Changes to an antibody Fv against a CheY-like chemotaxis protein

The target was a bacterial CheY-like chemotaxis protein: MKPIKILLVEDNEGDIVLTCDALEDCRIVNEVTVIRDGESAINFFKNLKDKDSRPDLVLLDINLPKKNGIEVLIFLKNNETYKQMPVIMLTTSSSEKDITLSYKNYANCYITKPIEVAEFMEAITKIEEFWFNIVTIPQR

The starting Fv, with heavy (HC) and light (LC) chains each numbered sequentially, was: VH: DVKLQESGGGLVQPGGSLKLSCAASGFTFSSYRMSWVRQTPEKRLEWVAYINIDGSNTYYPDTVKGRFTISRDNAKNTLYLQMNSLKEDTAMYYCARIDTSYYPGLHMDVWGAGTTVTVSS VL: DIQMTQSPSSLSASLGGKVTITCKASQDIPSFLAWYQHKPGKGPRLLIHYANRLQPGIPSRFSGSGSGRDYSFSISNLEPEDIATYYCLQDFSDYTFGGGTKLEIK

Folding the sequences together gives this model.
């Protein structure tokens, strides 16, 4: 069984550890690549050679160095190759502006990170259950 | 057991051509992206070609682009490297399998023992 | 093109000791870095991918670390079979190998 390929774009080390730990505990075998700034995230996609290198799903924070998560989202959703790929905003921002701009730019989902560790882990578990067990994702 | 075996190396004159082959066994060849990497006499490793599983995507560094052509025959489990207009290309040439078991899998997990190409007048 | 600067070019160490090899990239390569062992007459052997992920069957005395542009590879409890040349490889944008490090024991 092939692992599910997840790209986590996040610069906060605590959140990276929590997200990776929660995904490691999931029933579905997955493999996580972590990128810590928006510029490197865009370059990751520009450097991909074929569809076997593409992630199945992107977890994207807005507050990133160099280029922010909205800029990454816009890049992905304006690209004919990547626009159908699920992009889930997972971020501390609860501002109406960020939510509206994310959906205007075709984010598939927007999740405000819980403050409490237990709720954060539960949110990641629910993402896994919904997107990998219930939802049919386009082939990459 | 997974094996890659290169052949076709030899002595060739500048401006000449040579075609390398790599026989694969012990794995489903058509499921793996493949590459060629060379080791120069100075012991530097240099990537020279990449091919995806069906041959529809190929990539080369500028040093060999236009002179080298990577190809594959999935029915024969064989990878090829056509080398034309040979010049400063003396090296040990390795066939290498690109790992598909790990994301993001561009690194090479299985290599052959290599075949030597010598370009001399 | 991403340049990889590997150091040192050679080193000598005692059995049972520890050595560390470094690679520096000319730009960020967010952990897209592998370490290879190469012995004469054989093809290179993949030890580590994604900066710190050990390949199956590779002893835990091999380790990797680093992020961004700066990466390290260590061998602890050196054994005679560790005599080899070691290379880093970035696989973030095409492929670039480091210049190699020749390890000798004693």
């Amino acid at each position: 069984m092939k692992p599910i390929k997840i790209l986590l774009v996040e610069d906060n080390e605590g959140d990276i550890v929590l997200t990776c730990d929660a995904l490691e505990d999931c029933r579905i075998v997955n493999e996580v690549t972590v990128i810590r700034d928006g510029e490197s995230a865009i370059n990751f996609f520009k450097n991909l050679k074929d569809k076997d290198s593409r992630p199945d799903l992107v977890l994207l924070d807005i507050n990133l160095p160099k280029k922010n998560g909205i800029e990454v989202l816009i890049f992905l959703k304006n690209n004919e190759t990547y626009k159908q790929m699920p992009v889930i905003m997972l971020t501390t921002s609860s501002s109406e502006k960020d939510i509206t701009l994310s959906y205007k730019n075709y984010a598939n989902c927007y999740i405000t990170k819980p403050i409490e560790v237990a709720e954060f882990m539960e949110a990641i578990t629910k993402i896994e259950e919904f997107w990998f067990n219930i939802v049919t994702i386009p082939q990459r | 057991d997974v094996k890659l075996q290169e052949s076709g190396g030899g002595l060739v004159q500048p401006g000449g051509s040579l075609k390398l082959s790599c026989a694969a066994s012990g794995f489903t060849f058509s499921s793996y992206r493949m590459s060629w990497v060379r080791q120069t006499p100075e012991k530097r490793l240099e990537w020279v070609a990449y091919i995806n599983i069906d041959g529809s995507n190929t990539y080369y560094p500028d040093t060999v682009k236009g002179r080298f052509t990577i190809s594959r025959d999935n029915a024969k489990n064989t990878l090829y490297l056509q080398m034309n207009s040979l010049k400063e290309d003396t090296a040990m040439y390795y066939c290498a399998r690109i790992d598909t078991s790990y994301y993001p899998g561009l690194h090479m997990d299985v290599w052959g023992a290599g075949t030597t190409v010598t370009v001399s007048s | 093109d991403i340049q990889m600067t590997q150091s040192p070019s050679s080193l000598s160490a005692s059995l049972g000791g520890k050595v560390t090899i470094t690679c520096k990239a000319s730009q960020d390569i967010p952990s897209f870095l592998a370490w290879y062992q190469h012995k004469p007459g054989k093809g290179p052997r993949l030890l580590i991918h994604y900066a710190n992920r050990l390949q199956p069957g590779i002893p835990s005395r091999f380790s990797g670390s680093g992020s961004g542009r700066d990466y390290s590879f260590s061998i602890s409890n050196l054994e005679p079979e560790d005599i080899a040349t070691y290379y880093c490889l970035q696989d973030f944008s095409d492929y670039t190998f480091g210049g190699g490090t020749k390890l000798e024991i004693k």

All structures and binding changes described here were computed predictions, not measurements.

The first candidate, LC Phe92Tyr, scored far below the starting design. In CDR-L3, the phenylalanine had rested against target Asn43 and Phe44 while its backbone hydrogen-bonded to target Asn47. With tyrosine, the complex could not be modelled reliably. Tyrosine adds only a hydroxyl, so the site may have lacked room or a partner for that polar group.

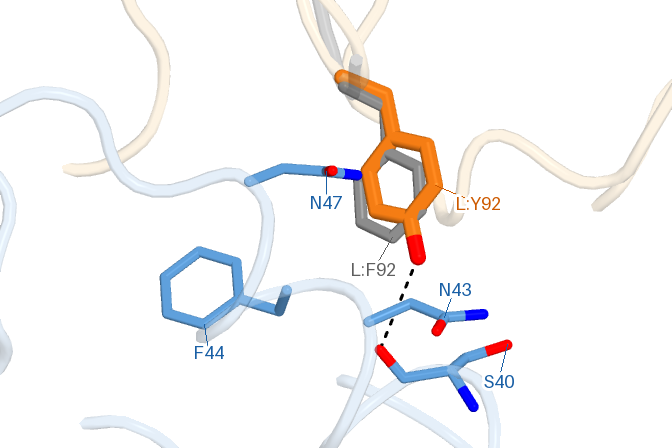
LC Phe92Tyr is shown with the old side chain in gray, the new one in orange, and target Ser40, Asn43, Phe44 and Asn47 in blue. Here and below, any dashes link polar atoms that lie close in one sampled model; the text goes by what most predictions agree on, which may be fewer bonds.

HC Tyr102Ile was predicted to bind much more weakly than the starting design, which remained the incumbent. This CDR-H3 tyrosine had only grazed target Glu31, yet the variant had no dependable placement. So slight a contact did not explain the loss, though a beta-branched isoleucine might have altered the loop's shape.

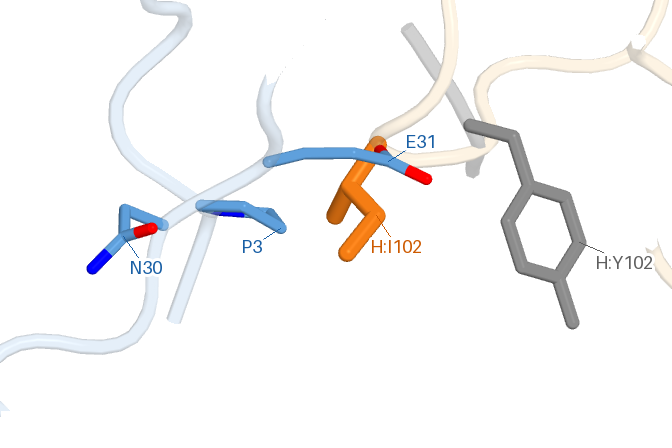
HC Tyr102Ile is overlaid on the earlier design's pose, near target Pro3, Asn30 and Glu31.

With HC Ile53Gln, computed binding went down sharply. The isoleucine, in CDR-H2, had made only glancing contact with target Asp52, and the glutamine variant's binding mode was uncertain. The contacts offered no clear cause.

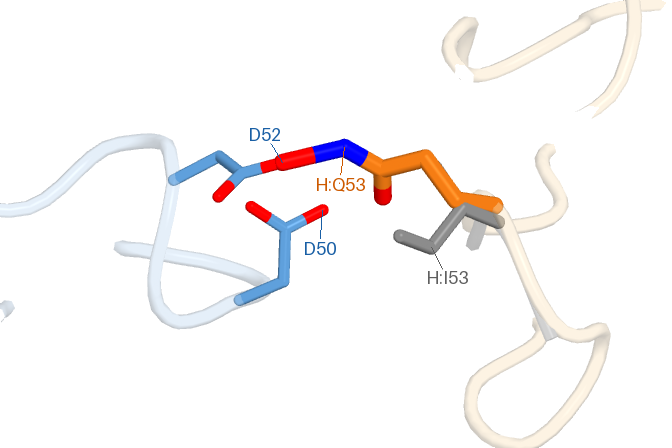
HC Ile53Gln appears beside target Asp50 and Asp52.

The calculation strongly disfavored HC Tyr50Leu. This CDR-H2 tyrosine had lain against target Lys49 and hydrogen-bonded to target Asp50. Leucine is hydrophobic but has neither the flat ring nor the hydroxyl, which may be why no convincing complex emerged.

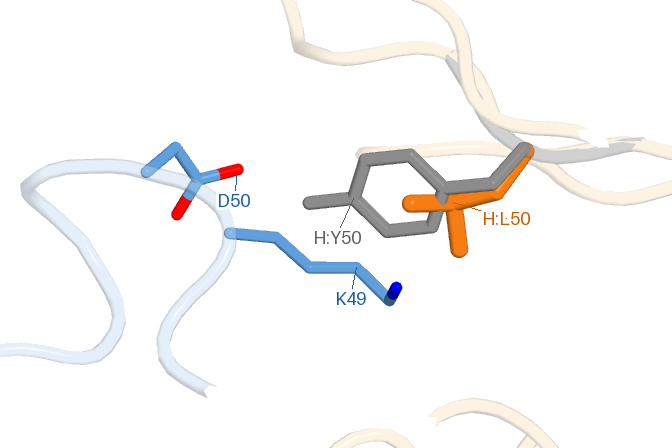
HC Tyr50Leu is superimposed on the earlier design's pose, with target Lys49 and Asp50.

HC Asn52His made the modelled interaction much weaker. The CDR-H2 asparagine had just brushed target Asp50, and the histidine variant could not be positioned with confidence. The bulkier ring may have crowded the region where HC Arg33 and HC Tyr50 engaged that same aspartate.

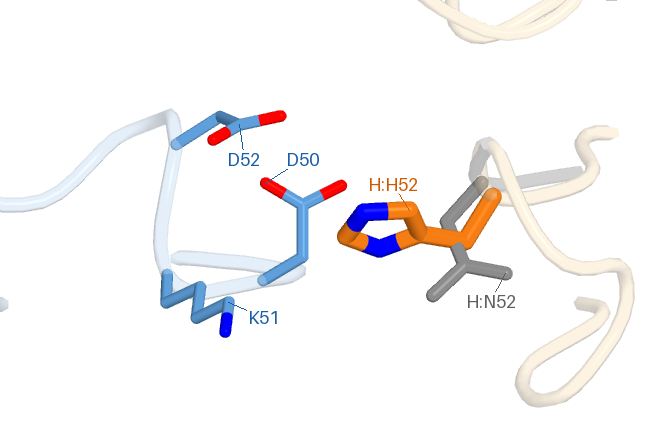
HC Asn52His is laid over the earlier design's pose, alongside target Asp50, Lys51 and Asp52.

LC Asp91Tyr was predicted to bind more tightly, and this candidate became the incumbent. Neither residue at this CDR-L3 position touched the target consistently, so any explanation had to be indirect. Tyrosine might have supported the loop carrying LC Phe92, or removing a negative charge might have helped.

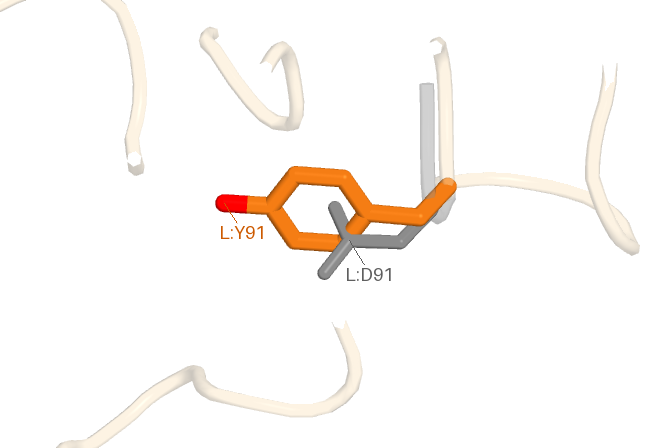
LC Asp91Tyr is shown with no target residue close enough to draw.

HC Tyr102Ile, now added to the design carrying LC Asp91Tyr, scored below the incumbent. Isoleucine skimmed target Glu31 just as tyrosine had, leaving the loss unexplained by contacts. Tyrosine was thus preferred in both backgrounds, perhaps for its effect on CDR-H3 itself.

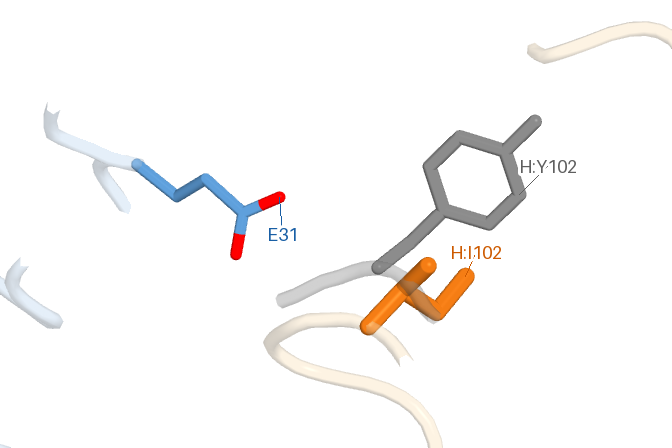
HC Tyr102Ile is drawn next to target Glu31.

Computed binding fell steeply with HC Tyr103Leu. The CDR-H3 tyrosine had spread across target Lys5, Glu31, Thr33 and Pro55, with its backbone hydrogen-bonded to Glu31. Leucine kept the packing against Lys5 and Pro55, and its backbone bonded to Thr33 instead. Nearby, the HC Thr100 backbone gained a hydrogen bond to target Lys5, and HC Tyr102 settled against target Glu31. These additions apparently could not replace the broad coverage of the aromatic ring.

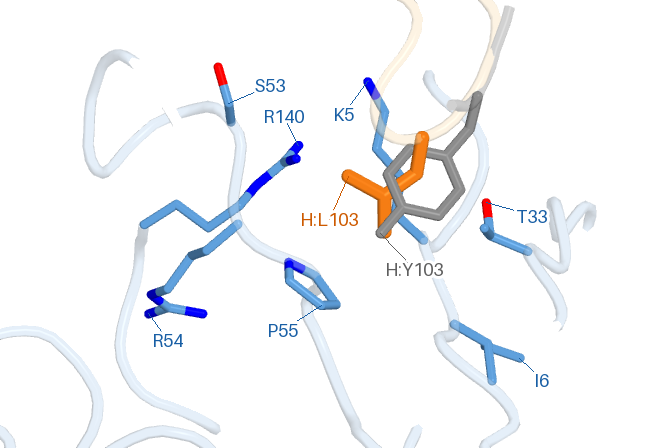
HC Tyr103Leu is shown among target residues including Lys5, Thr33, Ser53, Arg54 and Pro55.

HC Tyr50Asn scored far below the incumbent. No trustworthy arrangement of the complex was found. Asparagine can form hydrogen bonds, but was probably too short to reproduce tyrosine's contacts with target Lys49 and Asp50. Together with the leucine result, this suggested that the position needed ring and reach as well as polarity.

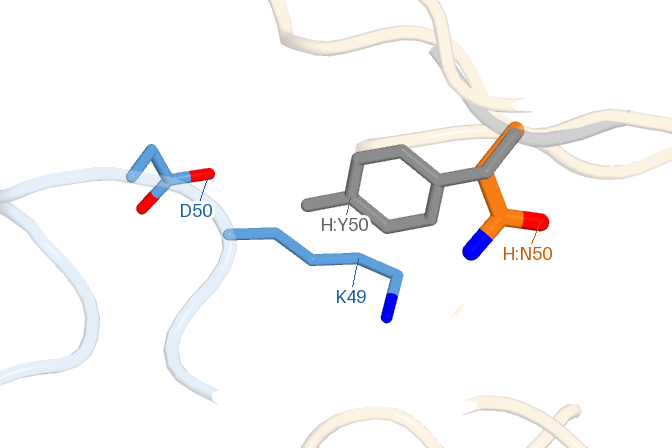
HC Tyr50Asn is placed on the earlier design's pose, beside target Lys49 and Asp50.

LC Ser93Gly was favored by the calculation and joined LC Asp91Tyr in the incumbent. The CDR-L3 serine had lightly touched target Asn47, and glycine lightly touched both Asn47 and Lys49. That difference hardly accounted for the gain. Glycine allows unusual backbone angles, which may have eased the fit of its neighbors, LC Phe92 and LC Asp94.

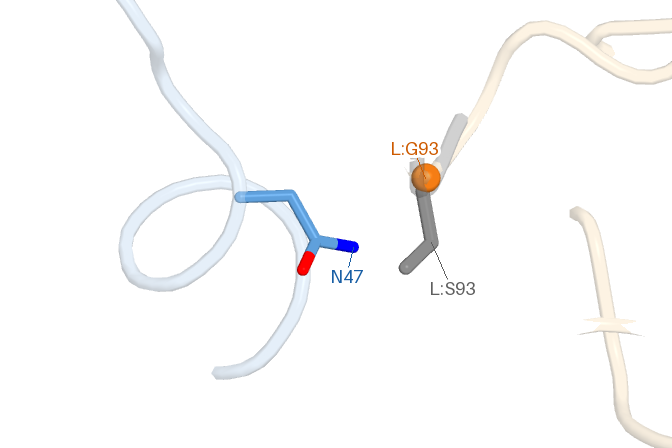
LC Ser93Gly appears with target Asn47.

With HC Pro104Gln, the modelled interaction got weaker. The CDR-H3 proline had nestled against target Thr33 and Phe44. Glutamine kept the Thr33 contact and added a hydrogen bond to the backbone of target Val32, but gave up Phe44. The new bond seemingly did not repay the loss of nonpolar packing or of proline's rigidity.

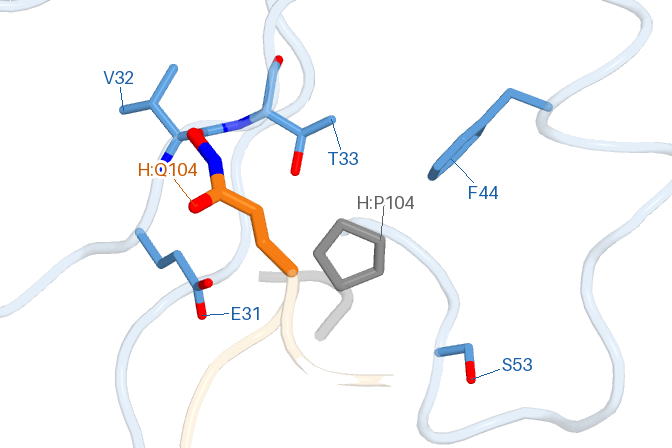
HC Pro104Gln is drawn with target Glu31, Val32, Thr33, Phe44 and Ser53.

LC Tyr95Asp was predicted to bind more weakly. Neither side chain at this CDR-L3 position made lasting contact with the target, but packing shifted elsewhere. LC Tyr50 gained packing against target Thr33, while HC Pro104 lost it and HC Asn52 lost its packing against target Asp50. LC Tyr95 may therefore have helped position the HC loops.

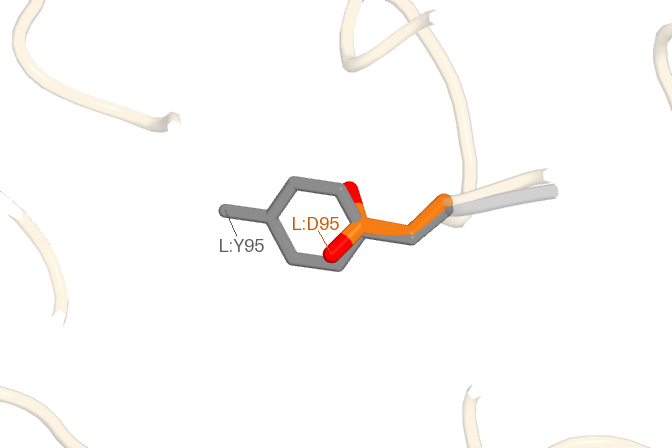
LC Tyr95Asp is pictured without target residues, as none lay near enough.

Computed binding went up with LC Tyr50His, and the change was carried forward. In the previous incumbent, this CDR-L2 tyrosine had hydrogen-bonded to the backbone of target Val34, whereas histidine made no persistent contact. The contacts did not explain the gain, although a smaller ring might have let the surrounding interface settle more comfortably.

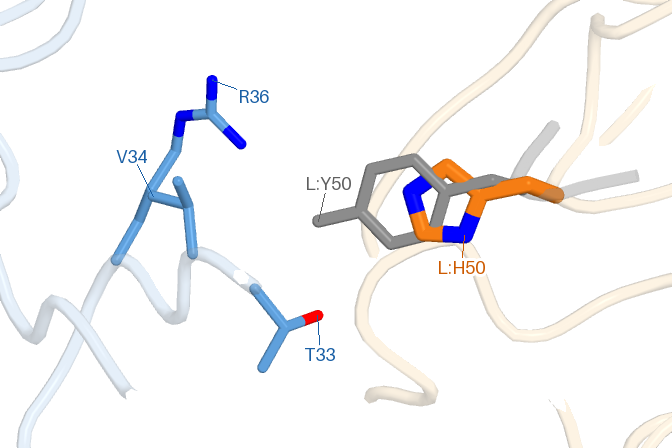
LC Tyr50His is shown near target Thr33, Val34 and Arg36.

LC Phe92Gln was heavily disfavored by the calculation relative to the new incumbent. The ring that had pressed against target Asn43 and Phe44 was gone, and the model reached no reliable binding geometry. Since both tyrosine and glutamine fared badly, the site appeared to prefer a wholly nonpolar side chain of phenylalanine's shape.

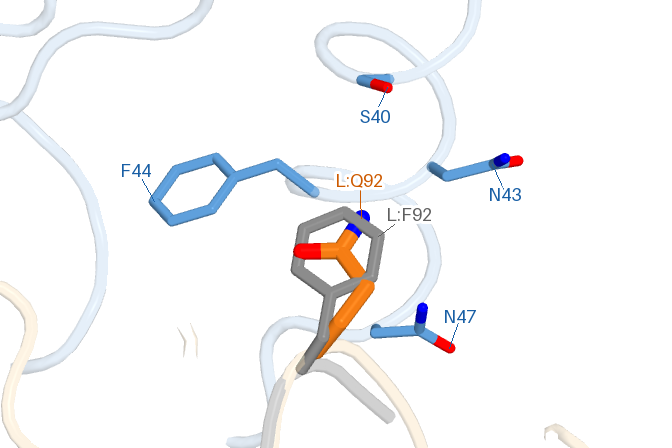
LC Phe92Gln appears among target Ser40, Asn43, Phe44 and Asn47.

LC Asp94Arg was predicted to bind far more weakly than the incumbent. The CDR-L3 aspartate had formed a salt bridge with target Lys49, and the arginine variant's placement was uncertain. Reversing the charge probably turned that attraction into repulsion.

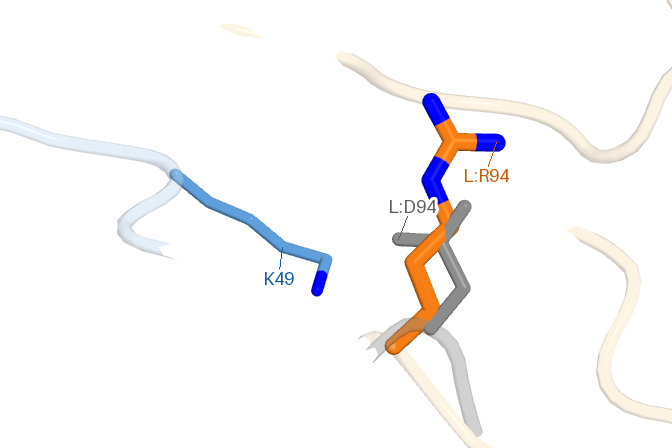
LC Asp94Arg is overlaid on the earlier design's pose, next to target Lys49.

The best design overall carried LC Asp91Tyr + LC Ser93Gly + LC Tyr50His. It scored far above the starting design, and its interface was predicted with confidence.

Its sequence was: VH: DVKLQESGGGLVQPGGSLKLSCAASGFTFSSYRMSWVRQTPEKRLEWVAYINIDGSNTYYPDTVKGRFTISRDNAKNTLYLQMNSLKEDTAMYYCARIDTSYYPGLHMDVWGAGTTVTVSS VL: DIQMTQSPSSLSASLGGKVTITCKASQDIPSFLAWYQHKPGKGPRLLIHHANRLQPGIPSRFSGSGSGRDYSFSISNLEPEDIATYYCLQYFGDYTFGGGTKLEIK

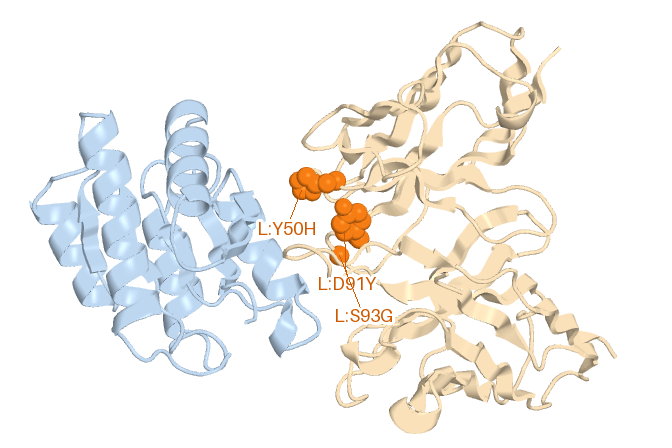
The whole final complex is shown with the target in pale blue, the binder in pale orange, and side chains that differ from the start as orange spheres.

Taken together, the predictions favored rings against the target surface around Thr33, Phe44 and Pro55. That meant a nonpolar phenylalanine at LC 92, a broad tyrosine at HC 103 and a compact proline at HC 104. Around target Lys49 and Asp50, they favored complementary charge and hydrogen bonding, with aspartate at LC 94 and tyrosine at HC 50.

Other contacts in the best design went untested. HC Arg33 and LC Asp28 formed salt bridges with target Asp50 and Lys66, respectively. HC Tyr59 engaged target Lys49, LC Phe32 met target Phe44, and LC Pro30 lay against target Ile35 and Ser40.

The predicted gains came beside the main contacts, from tyrosine at LC 91, glycine at LC 93 and histidine at LC 50. Sparse contact did not make a position free to change, however, since HC Asn52, HC Ile53, HC Tyr102 and LC Tyr95 were all preferred to the replacements tried. Above all, the predictions favored avoiding a polar group at LC 92, a smaller nonaromatic side chain at HC 50 or HC 103, and a positive charge facing target Lys49.